Client: The target is a bacterial TrfB transcriptional repressor protein domain-containing protein: MTEKQFEALAKLIRLRGGVSQEAARLVLVEGRQQVEVAAVLNTTPQAVANVIRRCKTAIELAKTVSDEPDER

The starting antibody Fv, with heavy (HC) and light (LC) chains each numbered sequentially, is: VH: QVQLQQSGPGLVKPSQTLSLTCGISGDSISASGQLWNWLRQSPSRGLEWLGRTYYLGSWLNDYAVSMKSRITINPDTSRNQFSLQLNSVTPEDTAVYYCARKGHNTDTSSYVGLDVWGRGTLVTVSS VL: QSVLTQPPSASGTPGQRVTISCSGSSSDDDVDNVNWYQQVPGKPPKLLIYYNNQRPSGVSDRFSGSKSGTSASLAISGLQSEDEADYYCEAFIALRRALVFGGGTKLTVL

Folding the sequences together gives this model.
């Protein structure tokens, strides 16, 4: 996803900066592997996986809220 | 067993460049998830992180905000070492300098801390 | 800039339990995981505790860590003379991609 899309997602689910927001950005915008992101940000692979799951769930819910009838 | 060997001059004149090298044995500098750090310690400032280099698809650096204008950390994959250059030094840069590895949980253990340290190099900045 | 505050000194007698505090700023989520280091005079620091409460292999179970909110604590039970050292807490500040250390606590064993 783009930086602008990620900024919108972060506001929508209230990622308030810090490790969780940067972890999600590195994975979703820069395409980095979750294990490597965990090392760079001094956190666990599980913590990174949890925030990514939270982001993906929010994206699916936002698609459901959208008025676009065939958006996949 | 991973070990870090530091080298470099212990005396540097003001306005010159401080240059130190950290050799790595028992691990590759390019190993996934390993972070290679420089730190220093003085009586007045205590233990201070300077910056790091690491491989994440390319070589990246993070530097302490206070050091960004003067610091360079370079990997040397052919020699399995990394260096510190600190420009325009003053007597306030006098300290014991350390290199250290920040471990990564690649096996089973989560040693996400500075788990291997060099022995330290006292660098005195004086006329 | 350090955002981690430690008492400058602590003391105890052999066999006692001593705790050392590390208090961080609560302005953001940057202080999630606290590491602790022991430094014996003349030697480099040694990793003692990581991820708030985990011990590396070879570290005595007399050392334990905990964290509540932005405050972390290192506890040393069964105090011994070789525990006389400086102790540092460390955390990662994600907005700066930087490690920060507390000012250190000098532990004296009386």
């Amino acid at each position: 996803m783009t930086e602008k899309q990620f900024e919108a997602l972060a506001k929508l689910i209230r990622l308030r900066g810090g490790v969780s927001q940067e972890a999600a950005r590195l994975v979703l915008v820069e395409g980095r592997q979750q294990v490597e992101v965990a090392a760079v940000l001094n956190t666990t692979p599980q913590a990174v996986a949890n925030v990514i799951r939270r982001c993906k769930t929010a994206i699916e819910l936002a698609k459901t809220v959208s008025d676009e009838p065939d958006e996949r | 067993q991973v070990q870090l060997q530091q080298s470099g001059p212990g005396l540097v004149k003001p306005s010159q460049t401080l240059s130190l090298t950290c050799g790595i044995s028992g691990d590759s500098i390019s190993a996934s998830g390993q972070l290679w750090n420089w730190l220093r310690q003085s009586p007045s400032r205590g233990l201070e992180w300077l910056g790091r280099t690491y491989y994440l698809g390319s070589w990246l650096n993070d530097y302490a905000v206070s050091m960004k204008s003067r610091i360079t950390i370079n990997p040397d994959t052919s020699r399995n070492q990394f260096s510190l250059q600190l420009n325009s030094v003053t007597p306030e840069d006098t300290a014991v300098y350390y290199c250290a590895r920040k471990g990564h949980n690649t096996d089973t253990s989560s040693y996400v801390g500075l788990d291997v340290w060099g022995r330290g190099t006292l660098v005195t900045v004086s006329s | 800039q350090s955002v981690l505050t430690q008492p400058p000194s602590a003391s105890g007698t052999p066999g006692q339990r001593v705790t050392i505090s590390c208090s961080g700023s609560s302005s953001d989520d940057d202080v999630d995981n606290v590491n602790w280091y022991q430094q014996v005079p003349g030697k480099p620091p040694k990793l003692l505790i990581y991820y708030n409460n985990q011990r590396p292999s070879g570290v005595s179970d007399r050392f334990s860590g905990s964290k509540s909110g932005t405050s972390a604590s290192l506890a040393i039970s069964g105090l011994q003379s070789e525990d006389e050292a400086d102790y540092y807490c460390e955390a990662f500040i994600a907005l700066r991609r930087a490690l920060v250390f507390g000012g250190g606590t000098k532990l004296t064993v009386l």

Consultant: Every structure and outcome here is a computed prediction, with no laboratory measurement behind it.

Client: What does HC R52Y + HC G57Y + HC K102S do?

Consultant: It is predicted to weaken binding greatly. In the template, our best design so far, HC Arg52 hydrogen-bonds to the backbone of target Val40, HC Lys102 bonds to target Asn42, and HC Gly57 grazes target Arg32. The variant cannot be placed reliably, so lost bonds and added bulk are only suspects.

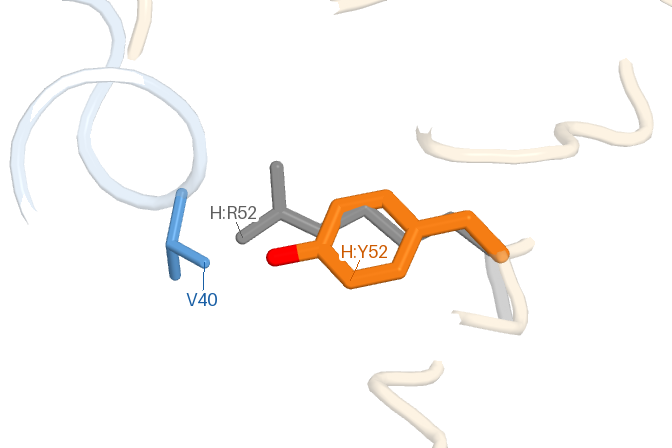
HC R52Y overlaid on the template's pose near target Val40, with the old side chain gray, the new orange and target residues blue. Each close-up shows one of several predicted models, with close polar atoms joined by dashes; the discussion ignores those that don't recur across predictions.

Client: And HC L35R + HC Y54W + LC D29F?

Consultant: This is a far poorer predicted binder, with no dependable pose. HC Leu35 and HC Tyr54 originally rest against target Val40, while LC Asp29 has no lasting contact. Charge or bulk may suit that small hydrophobic residue badly.

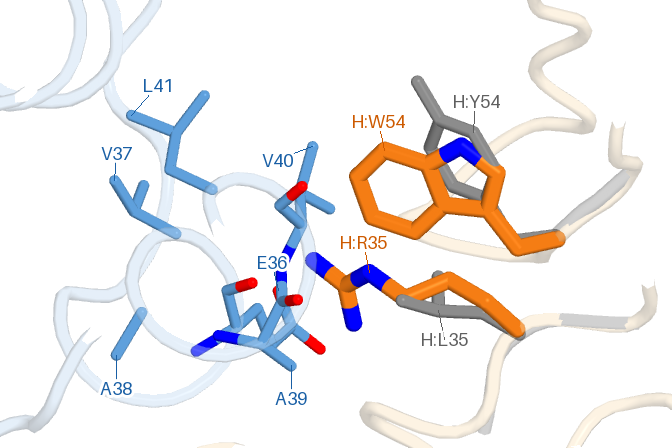
HC L35R + HC Y54W overlaid on the template's pose beside target Glu36 through Leu41.

Client: What about HC K102A alone?

Consultant: Predicted binding is essentially unchanged, and the template stays. Alanine gives up the lysine's hydrogen bond and packing with target Asn42, suggesting that those contacts are dispensable.

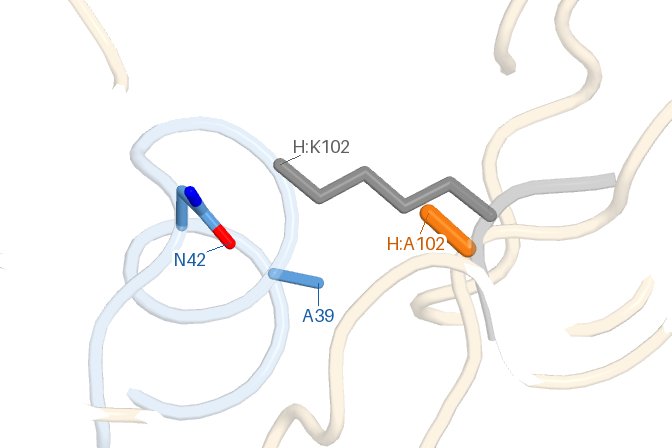
HC K102A near target Ala39 and Asn42.

Client: How does HC K102H + LC D29L + LC Y51N fare?

Consultant: It is expected to hurt badly, and its placement is uncertain. The template's LC Tyr51 lies against target Thr43 and Thr44 and hydrogen-bonds to the former's backbone. Asparagine may be too short to do this, though the other edits could contribute.

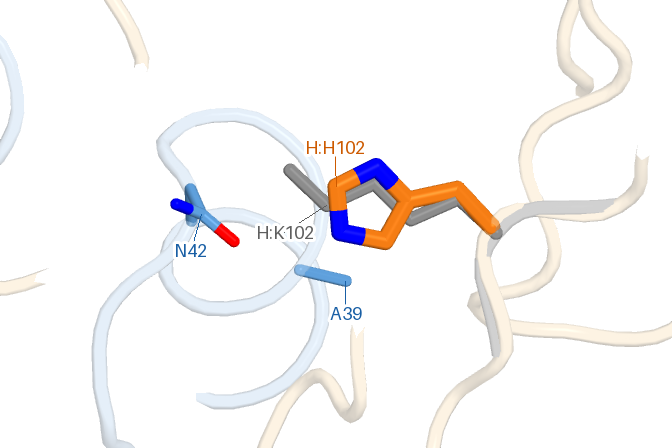
HC K102H overlaid on the template's pose near target Ala39 and Asn42.

Client: And HC K102V + HC T106S + LC D29I?

Consultant: It is a much poorer predicted binder, lacking a trustworthy pose. Of the original residues, only HC Lys102 steadily touches the target, and alanine is tolerated there, so the contacts don't explain this.

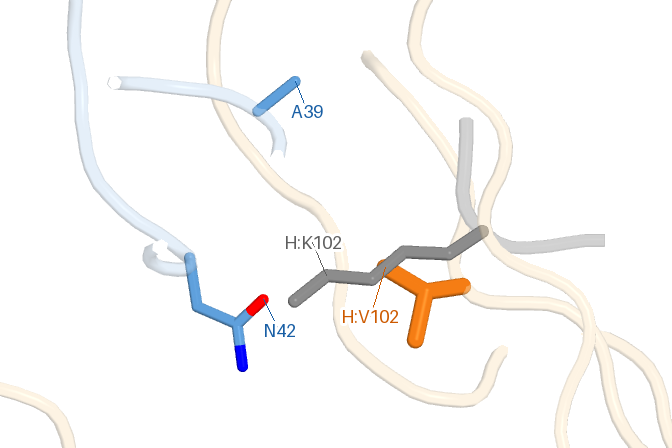
HC K102V near target Ala39 and Asn42.

Client: What happens with HC H104Y + HC V112S + LC R97K?

Consultant: It is predicted to weaken binding. In the template, HC His104 and HC Val112 only brush the target, while LC Arg97 forms a salt bridge with target Glu22 near the positive target Arg25. Lysine keeps the charge but may miss arginine's bonding geometry; the new pose is too uncertain to tell.

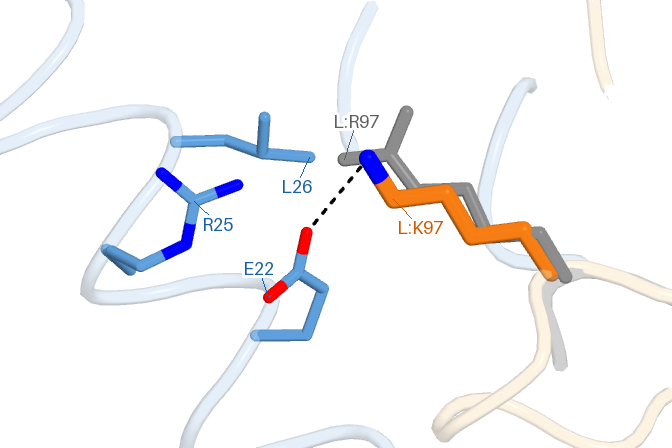
LC R97K near target Glu22, Arg25 and Leu26.

Client: And LC F92W?

Consultant: It is expected to hurt severely. LC Phe92 sits against target Leu41 and Asn42, and with tryptophan no reliable arrangement emerges. The larger ring probably doesn't fit.

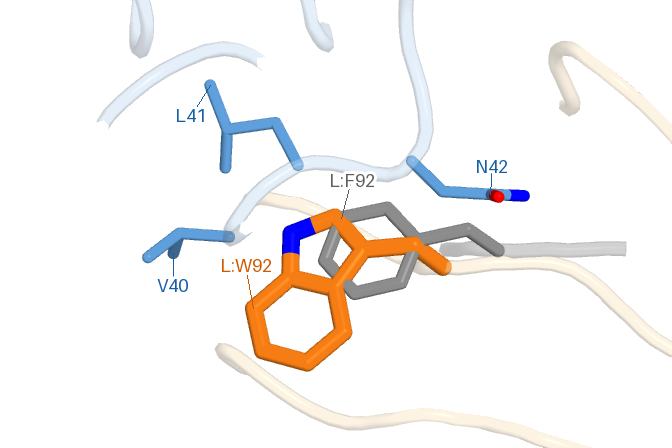
LC F92W beside target Val40, Leu41 and Asn42.

Client: What does HC N105P do?

Consultant: It is expected to help, and this variant becomes the template. Neither residue steadily contacts the target, although HC Leu56 trades packing against target Glu36 for target Leu26. Proline might stiffen CDR-H3 in a useful shape, but the contacts give no clear explanation.

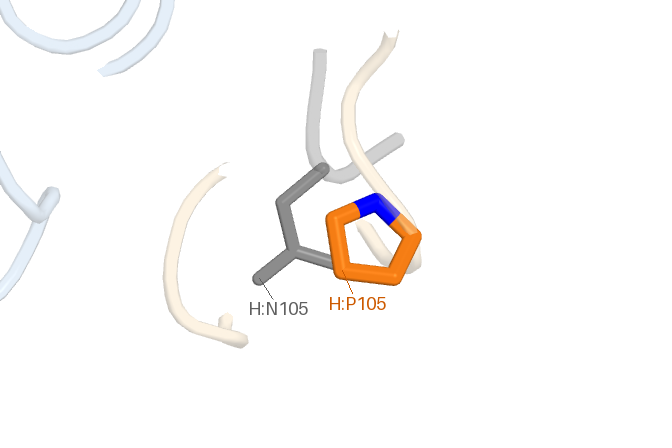
HC N105P, with no target residue close enough to draw.

Client: And HC Y54W by itself?

Consultant: It is predicted to weaken binding sharply. Tyrosine's packing against target Val40 gives way to an uncertain pose, suggesting little room for a bigger ring. This edit could account for the earlier loss alongside HC L35R + LC D29F, without showing that those two are harmless.

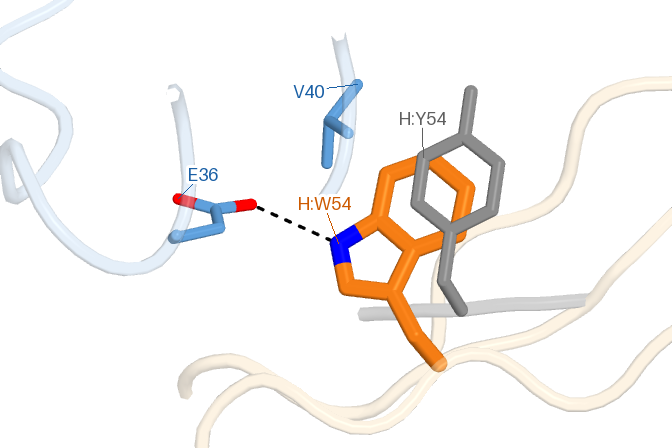
HC Y54W near target Glu36 and Val40.

Client: How about HC V112G + LC V31D + LC F92I?

Consultant: This is a better predicted binder and the new template. Where LC Val31 had no stable contact, aspartate hydrogen-bonds to both the backbone and side chain of target Ser20. LC Ile92 still meets target Leu41 but leaves target Asn42, which HC Gly112 now grazes. The pose also shifts: HC Leu35 leaves target Val40, HC Leu56 returns to target Glu36, and HC Pro105 reaches target Ala38. The new bonds plausibly help, but no edit is isolated.

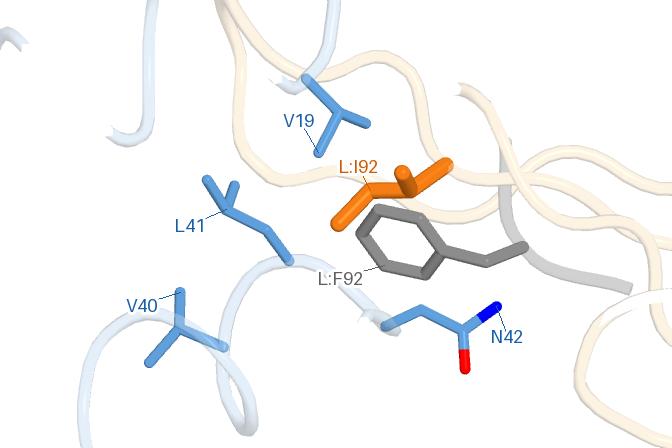
LC F92I among target Val19, Val40, Leu41 and Asn42.

Client: And HC K102N + LC D28E + LC D31F?

Consultant: It is expected to hurt greatly, leaving no convincing pose. Phenylalanine's side chain cannot reproduce LC Asp31's bonds to target Ser20, a likely cost. HC Lys102's contacts with target Asn42 are also at stake, whereas LC Asp28 has no steady ones to lose.

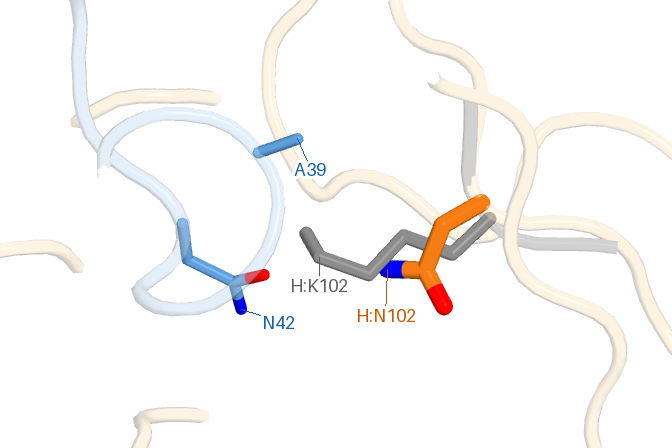
HC K102N near target Ala39 and Asn42.

Client: What of HC L60P + LC D29N + LC N35K?

Consultant: It is a far poorer predicted binder. The template's LC Asn35 hydrogen-bonds to target Asn42, while HC Leu60 skims target Arg32 and LC Asp29 skims target Arg16 and Gly17. Lysine might disrupt that bond, or proline distort CDR-H2, but the variant's contacts are unresolved.

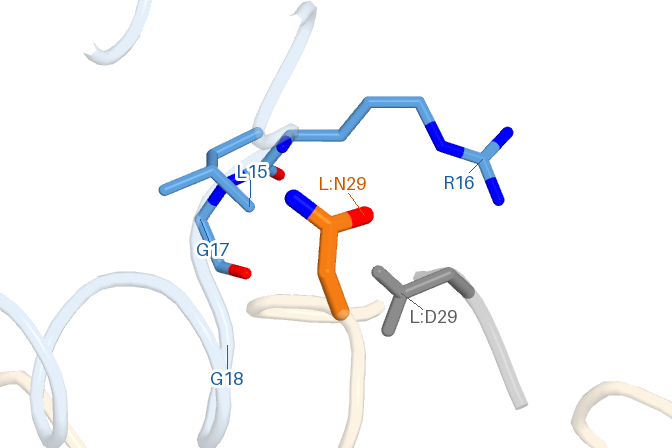
LC D29N overlaid on the template's pose near target Leu15 through Gly18.

Client: And HC G112K + LC Y51F + LC I92L?

Consultant: It is predicted to weaken binding greatly. LC Phe51 keeps the packing along target Asn42 to Thr44 but, lacking a hydroxyl, loses the bond to target Thr43's backbone. HC Lys112 finds no steady partner, LC Leu92 touches target Leu41 and Asn42, and CDR-H3 loses packing against target Val35 and Ala38. The missing hydroxyl fits the loss seen with LC Y51N, though neither edit comes alone.

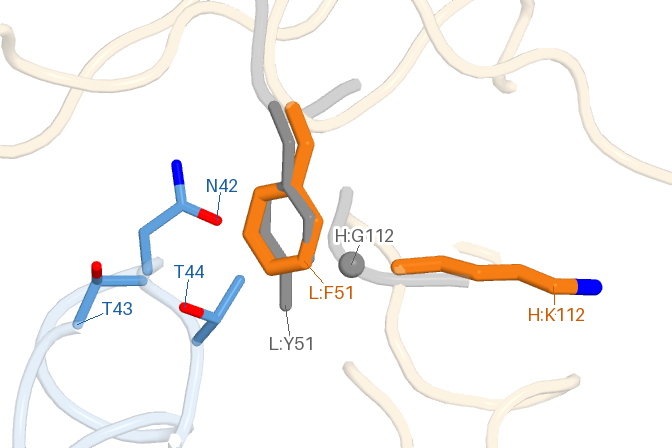
LC Y51F + HC G112K near target Asn42, Thr43 and Thr44.

Client: How does HC G33V + LC D32A + LC L95R fare?

Consultant: It is predicted to strengthen binding and becomes the template. HC Gly33 hardly reaches target Ala39, whereas valine nestles against both it and target Glu36. LC Ala32 gives up aspartate's bond to the backbone of target Val19, but LC Asp31 picks one up. LC position 95 makes no lasting contact either way. Added packing may explain the gain, though the edits cannot be separated.

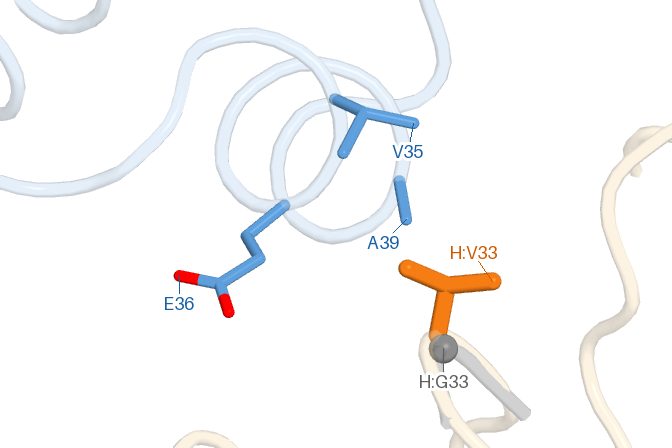
HC G33V near target Val35, Glu36 and Ala39.

Client: And LC D31G?

Consultant: It is expected to hurt. LC Asp31 hydrogen-bonds to the backbones of target Gly18, Val19 and Ser20, and to that serine's side chain; glycine merely brushes target Val19. These target residues begin a helix, where exposed backbone NH groups typically welcome a carboxylate, which probably explains aspartate's value.

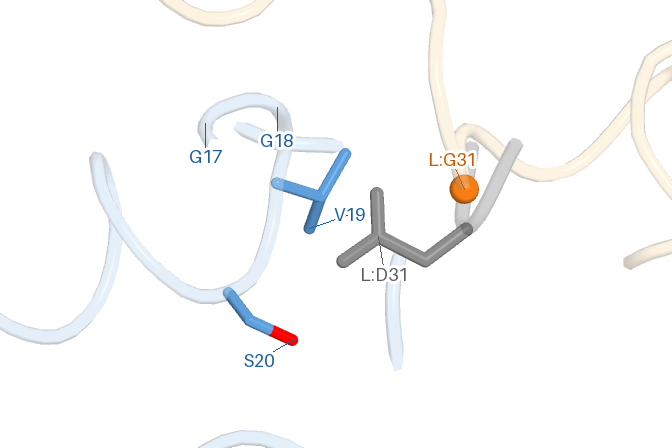
LC D31G beside target Gly17 through Ser20.

Client: Which design comes out best?

Consultant: The one carrying HC G33V + HC N105P + HC V112G + LC V31D + LC D32A + LC F92I + LC L95R. It is a far better predicted binder than the start, with a confidently modelled interface: VH: QVQLQQSGPGLVKPSQTLSLTCGISGDSISASVQLWNWLRQSPSRGLEWLGRTYYLGSWLNDYAVSMKSRITINPDTSRNQFSLQLNSVTPEDTAVYYCARKGHPTDTSSYGGLDVWGRGTLVTVSS VL: QSVLTQPPSASGTPGQRVTISCSGSSSDDDDANVNWYQQVPGKPPKLLIYYNNQRPSGVSDRFSGSKSGTSASLAISGLQSEDEADYYCEAIIARRRALVFGGGTKLTVL

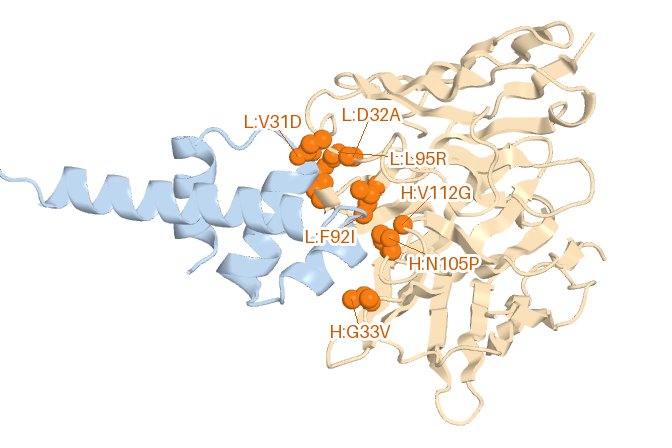
The final complex, with the target pale blue, the binder pale orange and changed side chains as orange spheres.

Client: So what does this target want from a binder?

Consultant: The predictions favor polar groups that meet its backbone: LC Asp31 at target Gly18 to Ser20 and, less directly supported, LC Tyr51 at target Thr43 and HC Arg52 at target Val40. The best design also keeps LC Asn33 and Asn35 bonded to target Asn42, and LC Arg97 paired with target Glu22 and Glu30.

Around these, they favor moderately sized packing groups: HC Tyr54 on target Val40 and, from combined edits, LC Ile92 on target Leu41 and HC Val33 on target Glu36 and Ala39. In CDR-H3, proline is preferred at HC 105, while HC Lys102 appears replaceable by alanine. They disfavor tryptophan at HC 54 or LC 92, and removing the LC 31 carboxylate or, probably, the LC 51 hydroxyl.